# Antibody Fv mutations at the surface of antirestriction protein ArdR

The surface covered on ArdR, an antirestriction protein from Gammaproteobacteria, centres on a strand rich in aromatic and small residues, flanked by a helix and an acidic patch. All structures and binding outcomes here are in silico predictions from a model's assessment of the interface, not measurements.

Target: MTNLSETLRTTARKWRNANQDHRGGVVLIWQGAVYGWKDSLRDASDESPGVYAVNETDHIFIAEGGDEYNGAKCWVAAVLEN

Starting Fv: VH: QVQLQQWGAGLLKPSETLSLTCGVYGESFDIYHWSWVRQPPGKRLEWIGEINYLGITNYHPSLKSRVTISLDMSKNQFSLNLTSVTAADTAVYFCARIDAAFEGAFDPWGQGTLVTVSS VL: DIQMTQSPSFVSASVGDRVTITCRASQGIKKNLAWYQQKPGKAPKLVIYAASNLLSGVPSRFSGSGSGTEFTLTISSLQPEDFATYYCQHVKFPSSFGQGTKLEIK

Predicted structure:
Amino acid sequence: MTNLSETLRTTARKWRNANQDHRGGVVLIWQGAVYGWKDSLRDASDESPGVYAVNETDHIFIAEGGDEYNGAKCWVAAVLEN
Amino acid sequence: QVQLQQWGAGLLKPSETLSLTCGVYGESFDIYHWSWVRQPPGKRLEWIGEINYLGITNYHPSLKSRVTISLDMSKNQFSLNLTSVTAADTAVYFCARIDAAFEGAFDPWGQGTLVTVSS
Amino acid sequence: DIQMTQSPSFVSASVGDRVTITCRASQGIKKNLAWYQQKPGKAPKLVIYAASNLLSGVPSRFSGSGSGTEFTLTISSLQPEDFATYYCQHVKFPSSFGQGTKLEIK
């Protein structure tokens, strides 16, 4: 069984392997699919609450607060079961 | 390098179902999202909907009751079905790739298919 | 739904001119805005993504700016191949396009 954190990291690595001109930054994941990339962990208000961000060293963040119209208020480190 | 090619019937009668297929060539299908967009003659582009590589769809609310977008991973294809067509559905239909590297912008696009619904 | 309104609807200009096209969103969309060029009988081509990022291979005379509700596309010195219709797009769900700006040679 693959837990959520392992699934998110694997998903992000697959995307990065196919997009090697987009190094660094964060890979944005919604409902298990990559939909975006940003050059840094920034602009939480661009994303809906509950979006995951995975950086190049496999740290996972989640967009927290706000609402879908105004976007999230901040990025926080994701607390996921291992 | 990646190319999208479309096919399907271009002339329909009212109440028929529009059915188009987009084939993806030149790279892996399984990390991108896919969209259908239409352009009525002389009018603006209209987003129809999208499907991600996991099969999850989002449709424009005005079309949701009539539209189905489907994915065939084994053939590297995705399709559009639009039921109960009328003359208002006459348009050039495009498939497009939604690229996360371009923050959700569409690149590339298929060549377009004119679909005409007779009166 | 977020409505995208372009202005002007039509531009008549000469080679070498500076052209500015404006796109306005009915609600704030941050930088979730793309610009496309479309020539008659062809599919659109991506020019600018995320309001200001130039797609690789697009000439540097193209630039984009804006955030929130107001965006611009600028061509600093118009070339013959730039005569086309330009569309802005709000890229988030549900996506929508502006009505287009047709750029014609004077």
């Amino acid at each position: 069984m693959t837990n959520l954190s392992e699934t998110l990291r694997t998903t992000a690595r697959k995307w990065r392997n196919a997009n090697q001109d987009h190094r660094g930054g964060v890979v944005l994941i919604w409902q298990g699919a990559v939909y975006g990339w940003k050059d840094s962990l920034r602009d939480a208000s661009d994303e809906s609450p509950g979006v995951y961000a995975v950086n190049e060293t496999d740290h996972i963040f989640i967009a927290e607060g706000g609402d879908e119209y105004n976007g999230a208020k901040c990025w926080v480190a994701a607390v996921l079961e291992n | 390098q990646v190319q999208l090619q479309q096919w399907g019937a271009g002339l329909l009668k009212p109440s028929e179902t529009l059915s188009l297929t987009c084939g993806v060539y030149g790279e892996s299908f399984d990390i991108y999202h896919w969209s259908w967009v239409r352009q009525p003659p002389g009018k603006r582009l209209e987003w129809i909907g999208e499907i991600n590589y996991l099969g999850i769809t989002n449709y424009h609310p005005s079309l949701k009751s009539r539209v189905t977008i489907s994915l065939d991973m084994s053939k590297n294809q995705f399709s559009l079905n639009l039921t109960s067509v009328t003359a208002a559905d006459t348009a050039v239909y495009f498939c497009a790739r939604i690229d996360a590297a371009f923050e959700g912008a569409f690149d590339p696009w298929g060549q377009g298919t004119l679909v005409t619904v007779s009166s | 739904d977020i409505q995208m309104t372009q202005s002007p609807s039509f531009v008549s200009a000469s080679v070498g001119d500076r052209v500015t096209i404006t796109c306005r969103a009915s609600q704030g969309i941050k930088k979730n805005l793309a610009w496309y060029q479309q020539k008659p009988g062809k599919a659109p081509k991506l020019v600018i993504y995320a309001a200001s990022n130039l797609l690789s291979g697009v000439p540097s005379r193209f630039s984009g700016s804006g955030s929130g509700t107001e965006f611009t596309l600028t061509i600093s010195s118009l070339q013959p191949e730039d005569f086309a219709t330009y569309y802005c797009q709000h890229v988030k769900f549900p996506s929508s396009f502006g009505q287009g700006t047709k750029l014609e040679i004077k």

Numbering is sequential along each chain, rather than by an antibody scheme. Initially, the heavy-chain loops cover target G32–G36, K14, W15 and H22, while the light chain reaches target S45 and D46. Each candidate is made from, and compared with, the current lead, beginning with this Fv.

## Heavy-chain A100→V and light-chain K30→V

Heavy-chain A100, in CDR-H3, rests against target W15, Y35 and G36. Light-chain K30, in CDR-L1, touches target S45 and D46 and hydrogen-bonds to the S45 backbone. Changing both to valine is predicted to be deleterious, and the pair is dropped. No reliable pose emerges, so crowding at the alanine site and loss of the lysine's polar contact are both possible causes.

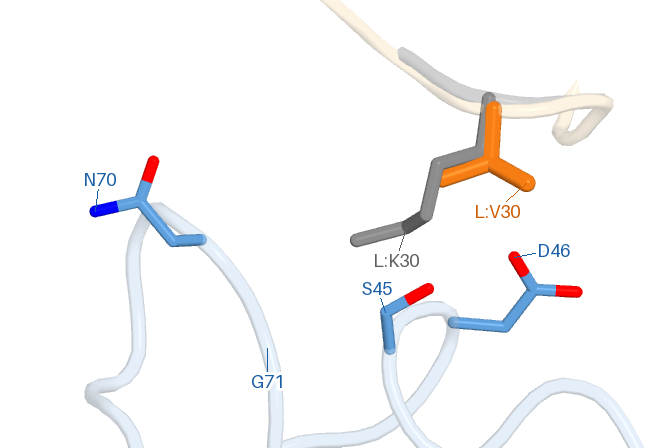
Light-chain K30→V, overlaid on the earlier pose near target S45, D46, N70 and G71, with the old side chain gray, the new one orange and target residues blue. These views use one predicted model apiece and draw its polar contacts as dashes; the discussion ignores those that don't recur across predictions.

## Heavy-chain I98→L

I98, in CDR-H3, has no persistent target contact. Leucine here is predicted to be beneficial, and this candidate becomes the current lead. L98 meets target Y35, perhaps because moving the branch outward lets it reach the ring. Heavy-chain I31 gains packing with target T11 and W15 and a backbone hydrogen bond with V34. Some contacts lapse, including the bond from heavy-chain H33 to V34, suggesting that the interface resettles.

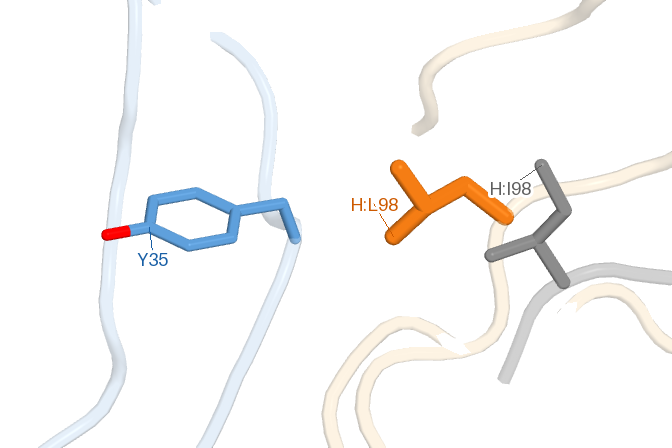
Heavy-chain I98→L beside target Y35.

## Heavy-chain N52→Y

In CDR-H2, N52 hydrogen-bonds to the backbone of target Q31 and lies against A33. Tyrosine is predicted to be strongly deleterious and is not kept. The complex cannot be modelled with confidence; a large ring probably fits poorly where a short amide approaches the backbone.

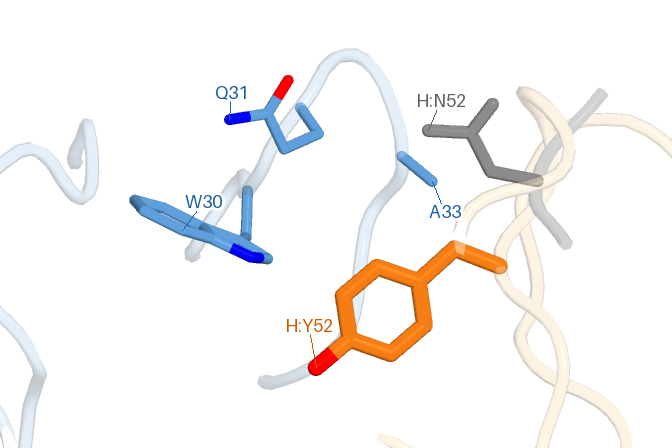
Heavy-chain N52→Y with target W30, Q31 and A33.

## Heavy-chain N52→K

Lysine replaces the same asparagine that contacts target Q31 and A33. The prediction is again strongly deleterious, leaving the current lead in place. With no dependable pose, the reason is inferred: lysine can donate hydrogen bonds, but its length and charge may not suit this close approach.

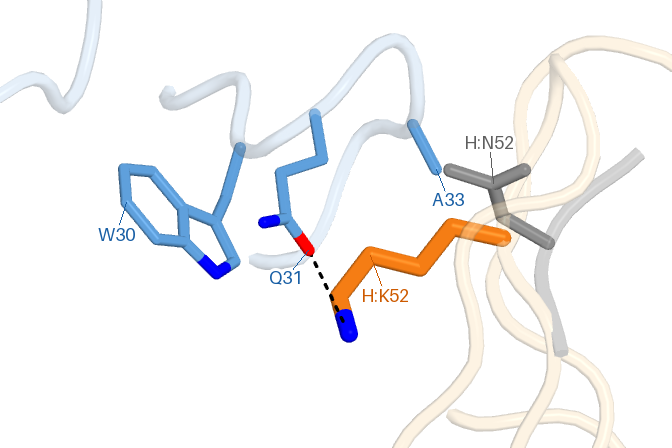
Heavy-chain N52→K with target W30, Q31 and A33.

## Heavy-chain E50→T

E50, in CDR-H2, makes no steady contact with ArdR. Its replacement by threonine is predicted to be deleterious and is set aside. T50 makes none either, and light-chain F93 loses its packing on target E68. The contacts explain little, though the glutamate may support neighbouring loops.

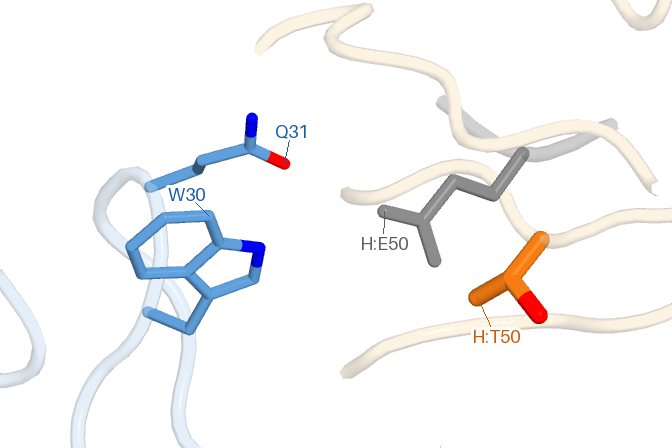
Heavy-chain E50→T near target W30 and Q31.

## Heavy-chain H33→Y

In the current lead, H33 of CDR-H1 hydrogen-bonds to the backbone of target W30 and A33 and packs against those residues and Y35. Tyrosine is predicted to be beneficial and is carried forward. Y33 keeps the W30 bond and the packing on A33 and Y35, and trades the A33 bond for one to Q31. Its longer, hydroxyl-tipped ring may span this stretch better. Heavy-chain A100 and A101 also gain contact with target V34 and H22, respectively, while light-chain F93 leaves target E68.

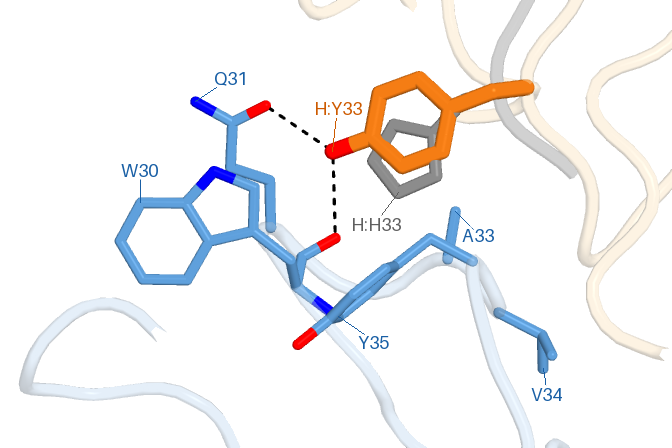
Heavy-chain H33→Y with target W30, Q31, A33, V34 and Y35.

## Heavy-chain Y32→F and Y53→L

Y32, in CDR-H1, leans on target W15; Y53, in CDR-H2, hydrogen-bonds to the target G32 backbone and touches A33. Together, phenylalanine and leucine are predicted to be strongly deleterious, and neither is retained. The pose is uncertain. Both mutations remove a hydroxyl, and Y53→L also removes a ring, but their effects cannot be separated.

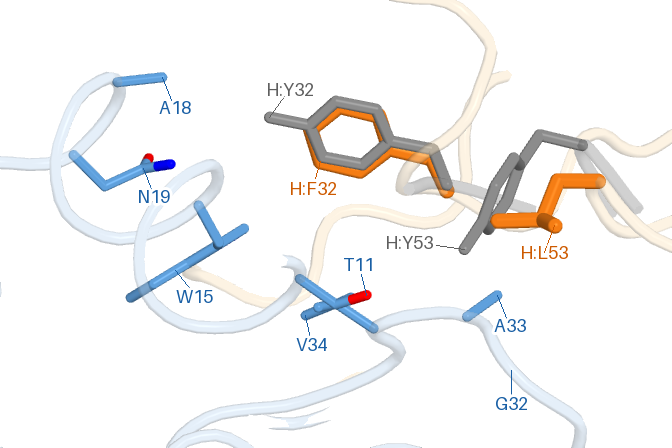
Heavy-chain Y32→F and Y53→L with target T11, W15, A18, N19 and G32–V34.

## Light-chain K92→R

K92, in CDR-L3, forms a salt bridge with target E47 and a hydrogen bond to the D46 backbone. Arginine is predicted to be neutral, so lysine stays. R92 preserves the salt bridge, lacks the D46 bond and approaches the like-charged target K38. Keeping the charge pair may be enough to absorb these changes.

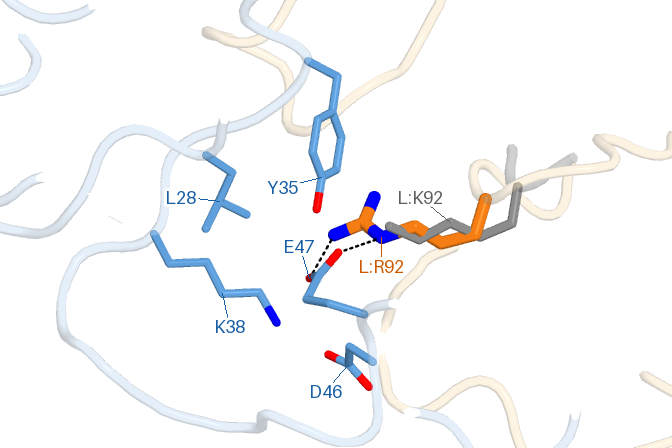
Light-chain K92→R with target L28, Y35, K38, D46 and E47.

## Heavy-chain A100→L and light-chain K92→N

Heavy-chain A100 now sits among target W15, V34, Y35 and G36, with a backbone hydrogen bond to W37; light-chain K92 engages target D46 and E47. For leucine and asparagine together, the predicted effect is strongly deleterious, and the current lead stands. No credible pose is found. Added bulk against the strand, loss of the salt bridge, or both could be responsible.

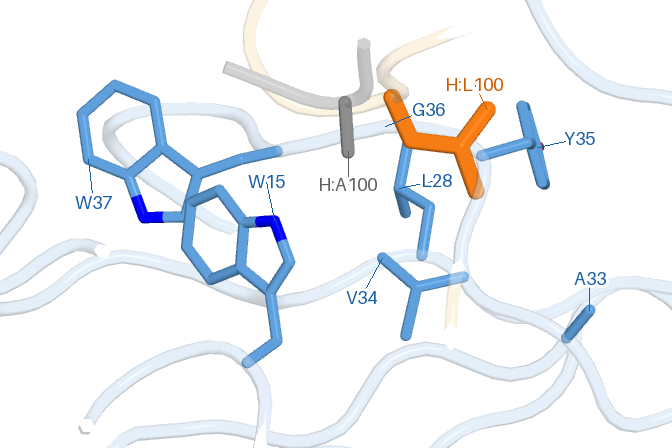
Heavy-chain A100→L, overlaid on the earlier pose, with target W15, L28 and A33–W37.

## Heavy-chain N58→K

N58, in CDR-H2, hydrogen-bonds to target Q31. The change to lysine is predicted to be neutral and is not adopted. K58 finds no lasting partner, and heavy-chain Y33 loses its own Q31 bond while gaining contact with target V34. These bonds to Q31 therefore seem dispensable, or offset by the new packing.

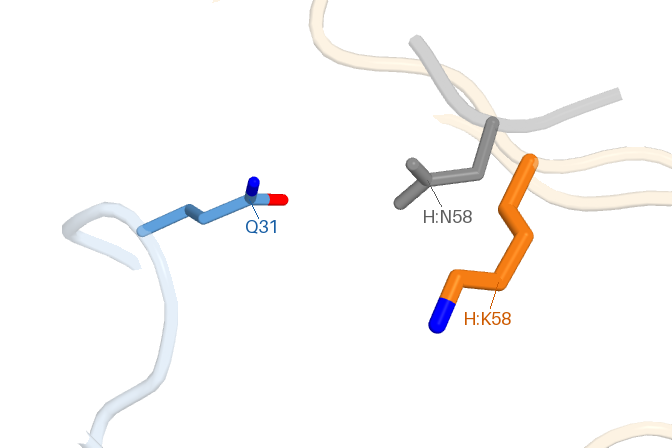
Heavy-chain N58→K near target Q31.

## Heavy-chain A100→S

Serine adds a hydroxyl to the alanine that nestles between target W15 and V34–G36 and bonds to the W37 backbone. This is predicted to be deleterious, so alanine remains. S100 keeps the packing and hydrogen-bonds to W15, but the W37 bond disappears. Burying a polar group in this snug site may cost more than the new bond returns.

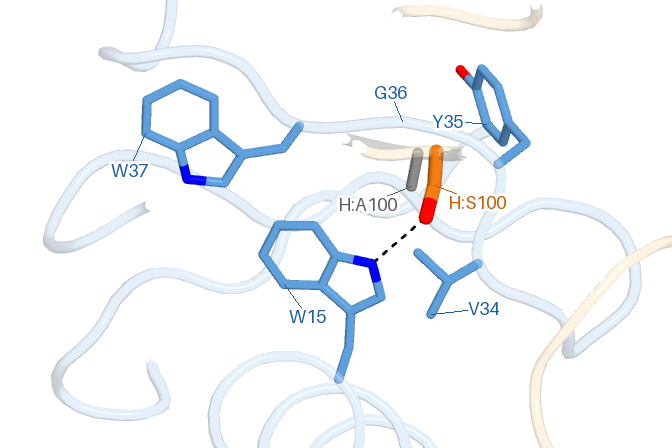
Heavy-chain A100→S with target W15 and V34–W37.

## Heavy-chain N52→H and L98→F

Rings replace N52, which contacts target Q31 and A33, and L98, which touches target Y35. The candidate is predicted to be strongly deleterious and is discarded. Its pose is unresolved. Histidine may crowd position 52, as tyrosine and lysine seem to, so phenylalanine at 98 cannot be judged separately.

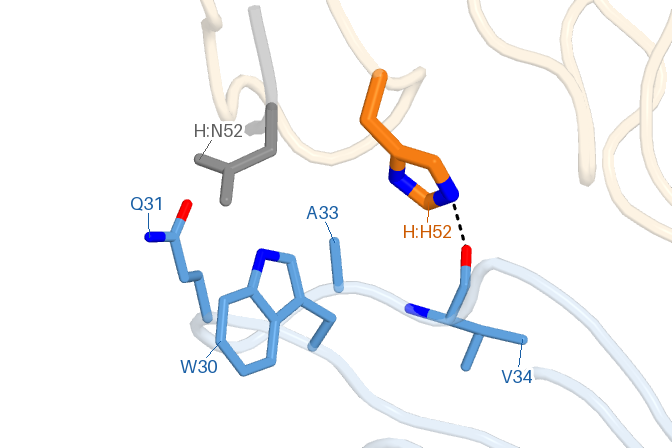
Heavy-chain N52→H with target W30, Q31, A33 and V34.

## Heavy-chain A100→F

Phenylalanine takes the place of the methyl side chain lodged against target W15 and V34–G36. A strongly deleterious effect is predicted, and the mutation is dropped. No trustworthy pose results. Taken with the serine result, and consistent with the valine and leucine pairs, this suggests room for only a very small nonpolar group.

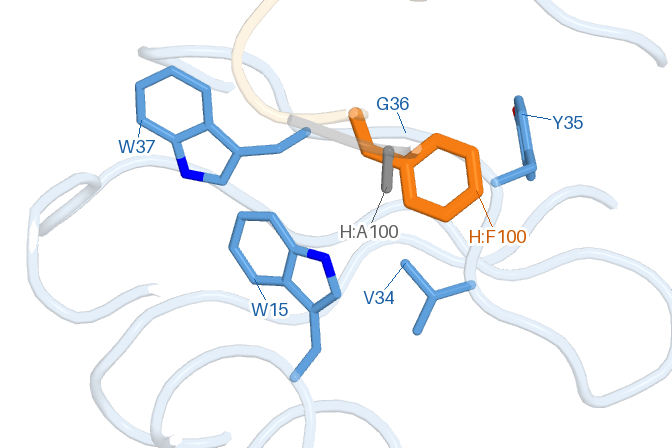
Heavy-chain A100→F with target W15 and V34–W37.

## Heavy-chain L54→S

L54, in CDR-H2, covers target G32. Serine is predicted to be strongly deleterious, and leucine is kept. S54 only grazes target Q31. Glycine leaves its backbone exposed, and a sizeable nonpolar side chain probably shields it better, although the penalty is large for so modest a contact change.

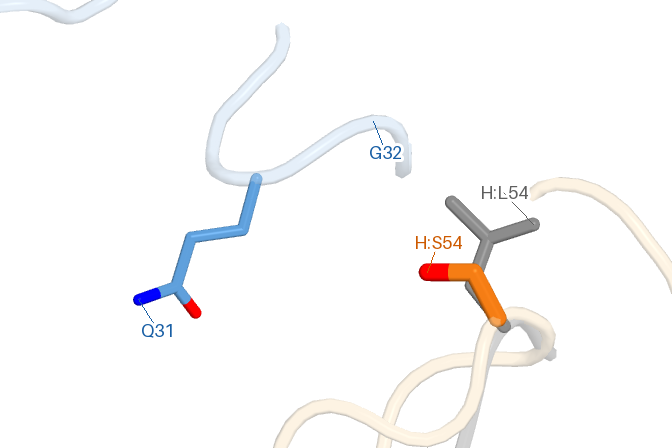
Heavy-chain L54→S with target Q31 and G32.

## Heavy-chain Y33→G

Y33 hydrogen-bonds to target W30 and Q31 and packs against A33 and Y35. Removing its side chain is predicted to be strongly deleterious; the current lead is unchanged. G33 has no stable contact. Heavy-chain I31 also loses target T11 and its V34 bond, and heavy-chain N52 its Q31 bond, suggesting that the ring helps position its neighbours.

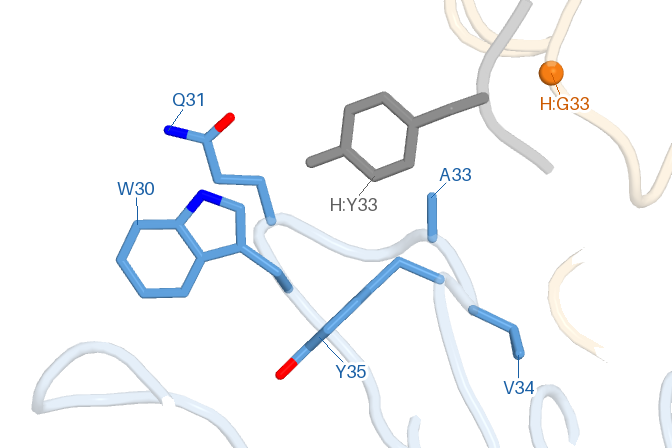
Heavy-chain Y33→G with target W30, Q31 and A33–Y35.

## Heavy-chain I31→P and L54→K

I31, in CDR-H1, packs against target T11, K14 and W15 and pairs its backbone with V34; L54 lies over target G32. Proline and lysine in combination are predicted to be strongly deleterious and are not carried forward. The model gives no firm pose. Proline may distort the loop and lysine puts charge at a nonpolar contact, but neither is tested alone.

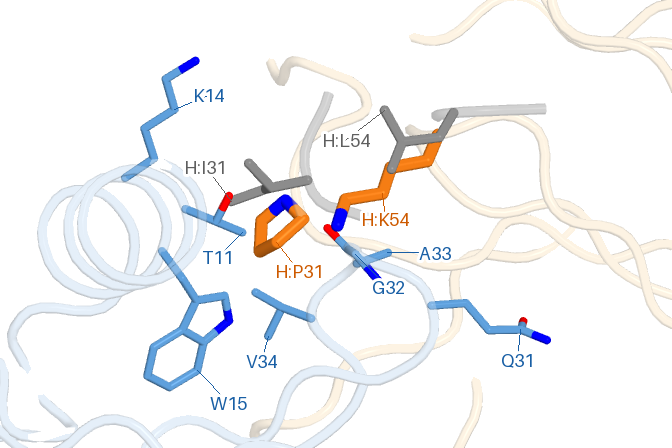
Heavy-chain I31→P and L54→K, overlaid on the earlier pose, with target T11, K14, W15 and Q31–V34.

## Heavy-chain I31→V and light-chain N32→H

Heavy-chain I31 links target T11, K14 and W15 with the V34 backbone, whereas light-chain N32, in CDR-L1, has no consistent contact. Valine and histidine together are predicted to be beneficial, giving a new current lead. V31 preserves the isoleucine's contacts, H32 reaches target D46, and heavy-chain Y32 gains a hydrogen bond to target N19. A closer fit at the helix or wider coverage of the acidic patch could explain the gain; neither mutation is isolated.

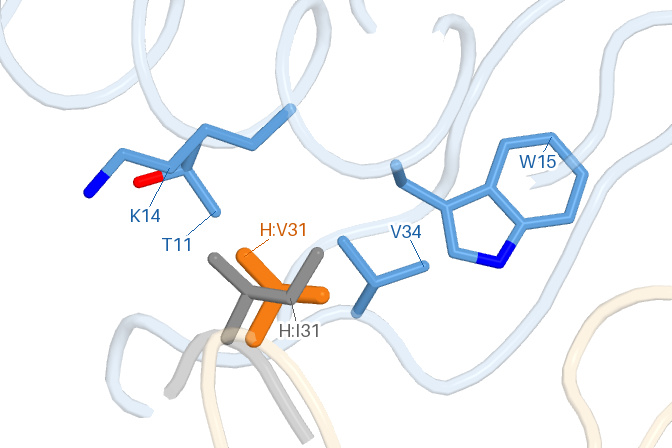
Heavy-chain I31→V with target T11, K14, W15 and V34.

## The resulting Fv and the preferences of ArdR

The best design overall carries heavy-chain I31→V, H33→Y and I98→L and light-chain N32→H. It has a confidently modelled interface and is predicted to bind far better than the starting Fv.

Final Fv: VH: QVQLQQWGAGLLKPSETLSLTCGVYGESFDVYYWSWVRQPPGKRLEWIGEINYLGITNYHPSLKSRVTISLDMSKNQFSLNLTSVTAADTAVYFCARLDAAFEGAFDPWGQGTLVTVSS VL: DIQMTQSPSFVSASVGDRVTITCRASQGIKKHLAWYQQKPGKAPKLVIYAASNLLSGVPSRFSGSGSGTEFTLTISSLQPEDFATYYCQHVKFPSSFGQGTKLEIK

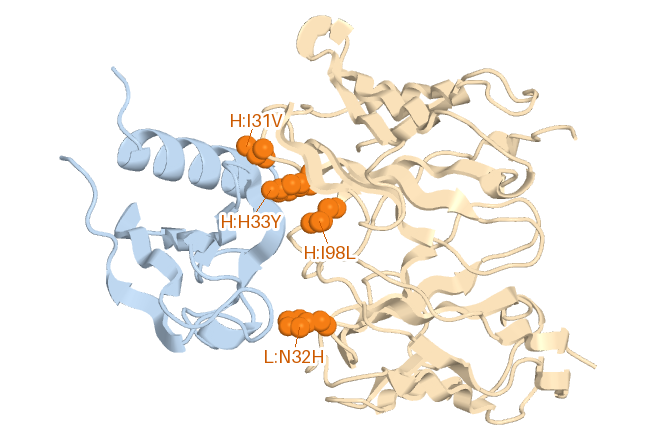
The final complex, with ArdR pale blue, the Fv pale orange and side chains that differ from the start as orange spheres.

The predictions favor a close heavy-chain fit along target W30–W37: tyrosine at 33 for packing and hydrogen bonding, a compact asparagine at 52, leucine at 54 over target G32, leucine at 98 against target Y35, and alanine at 100 beside target W15. At the helix, the modelled interface uses heavy-chain D30 against target K14 and a branched nonpolar residue at heavy-chain 31. The heavy-chain tyrosines at 32 and 53 appear worth keeping, though they are only tested together.

At the acidic patch, the predictions accept lysine or arginine at light-chain 92 opposite target E47, and the best design places light-chain H32 against target D46. Heavy-chain 58 tolerates lysine. They disfavor larger residues at heavy-chain 52, bulk or polarity at 100, glycine at 33, serine at 54, and threonine in place of E50, even though that glutamate has no steady target contact.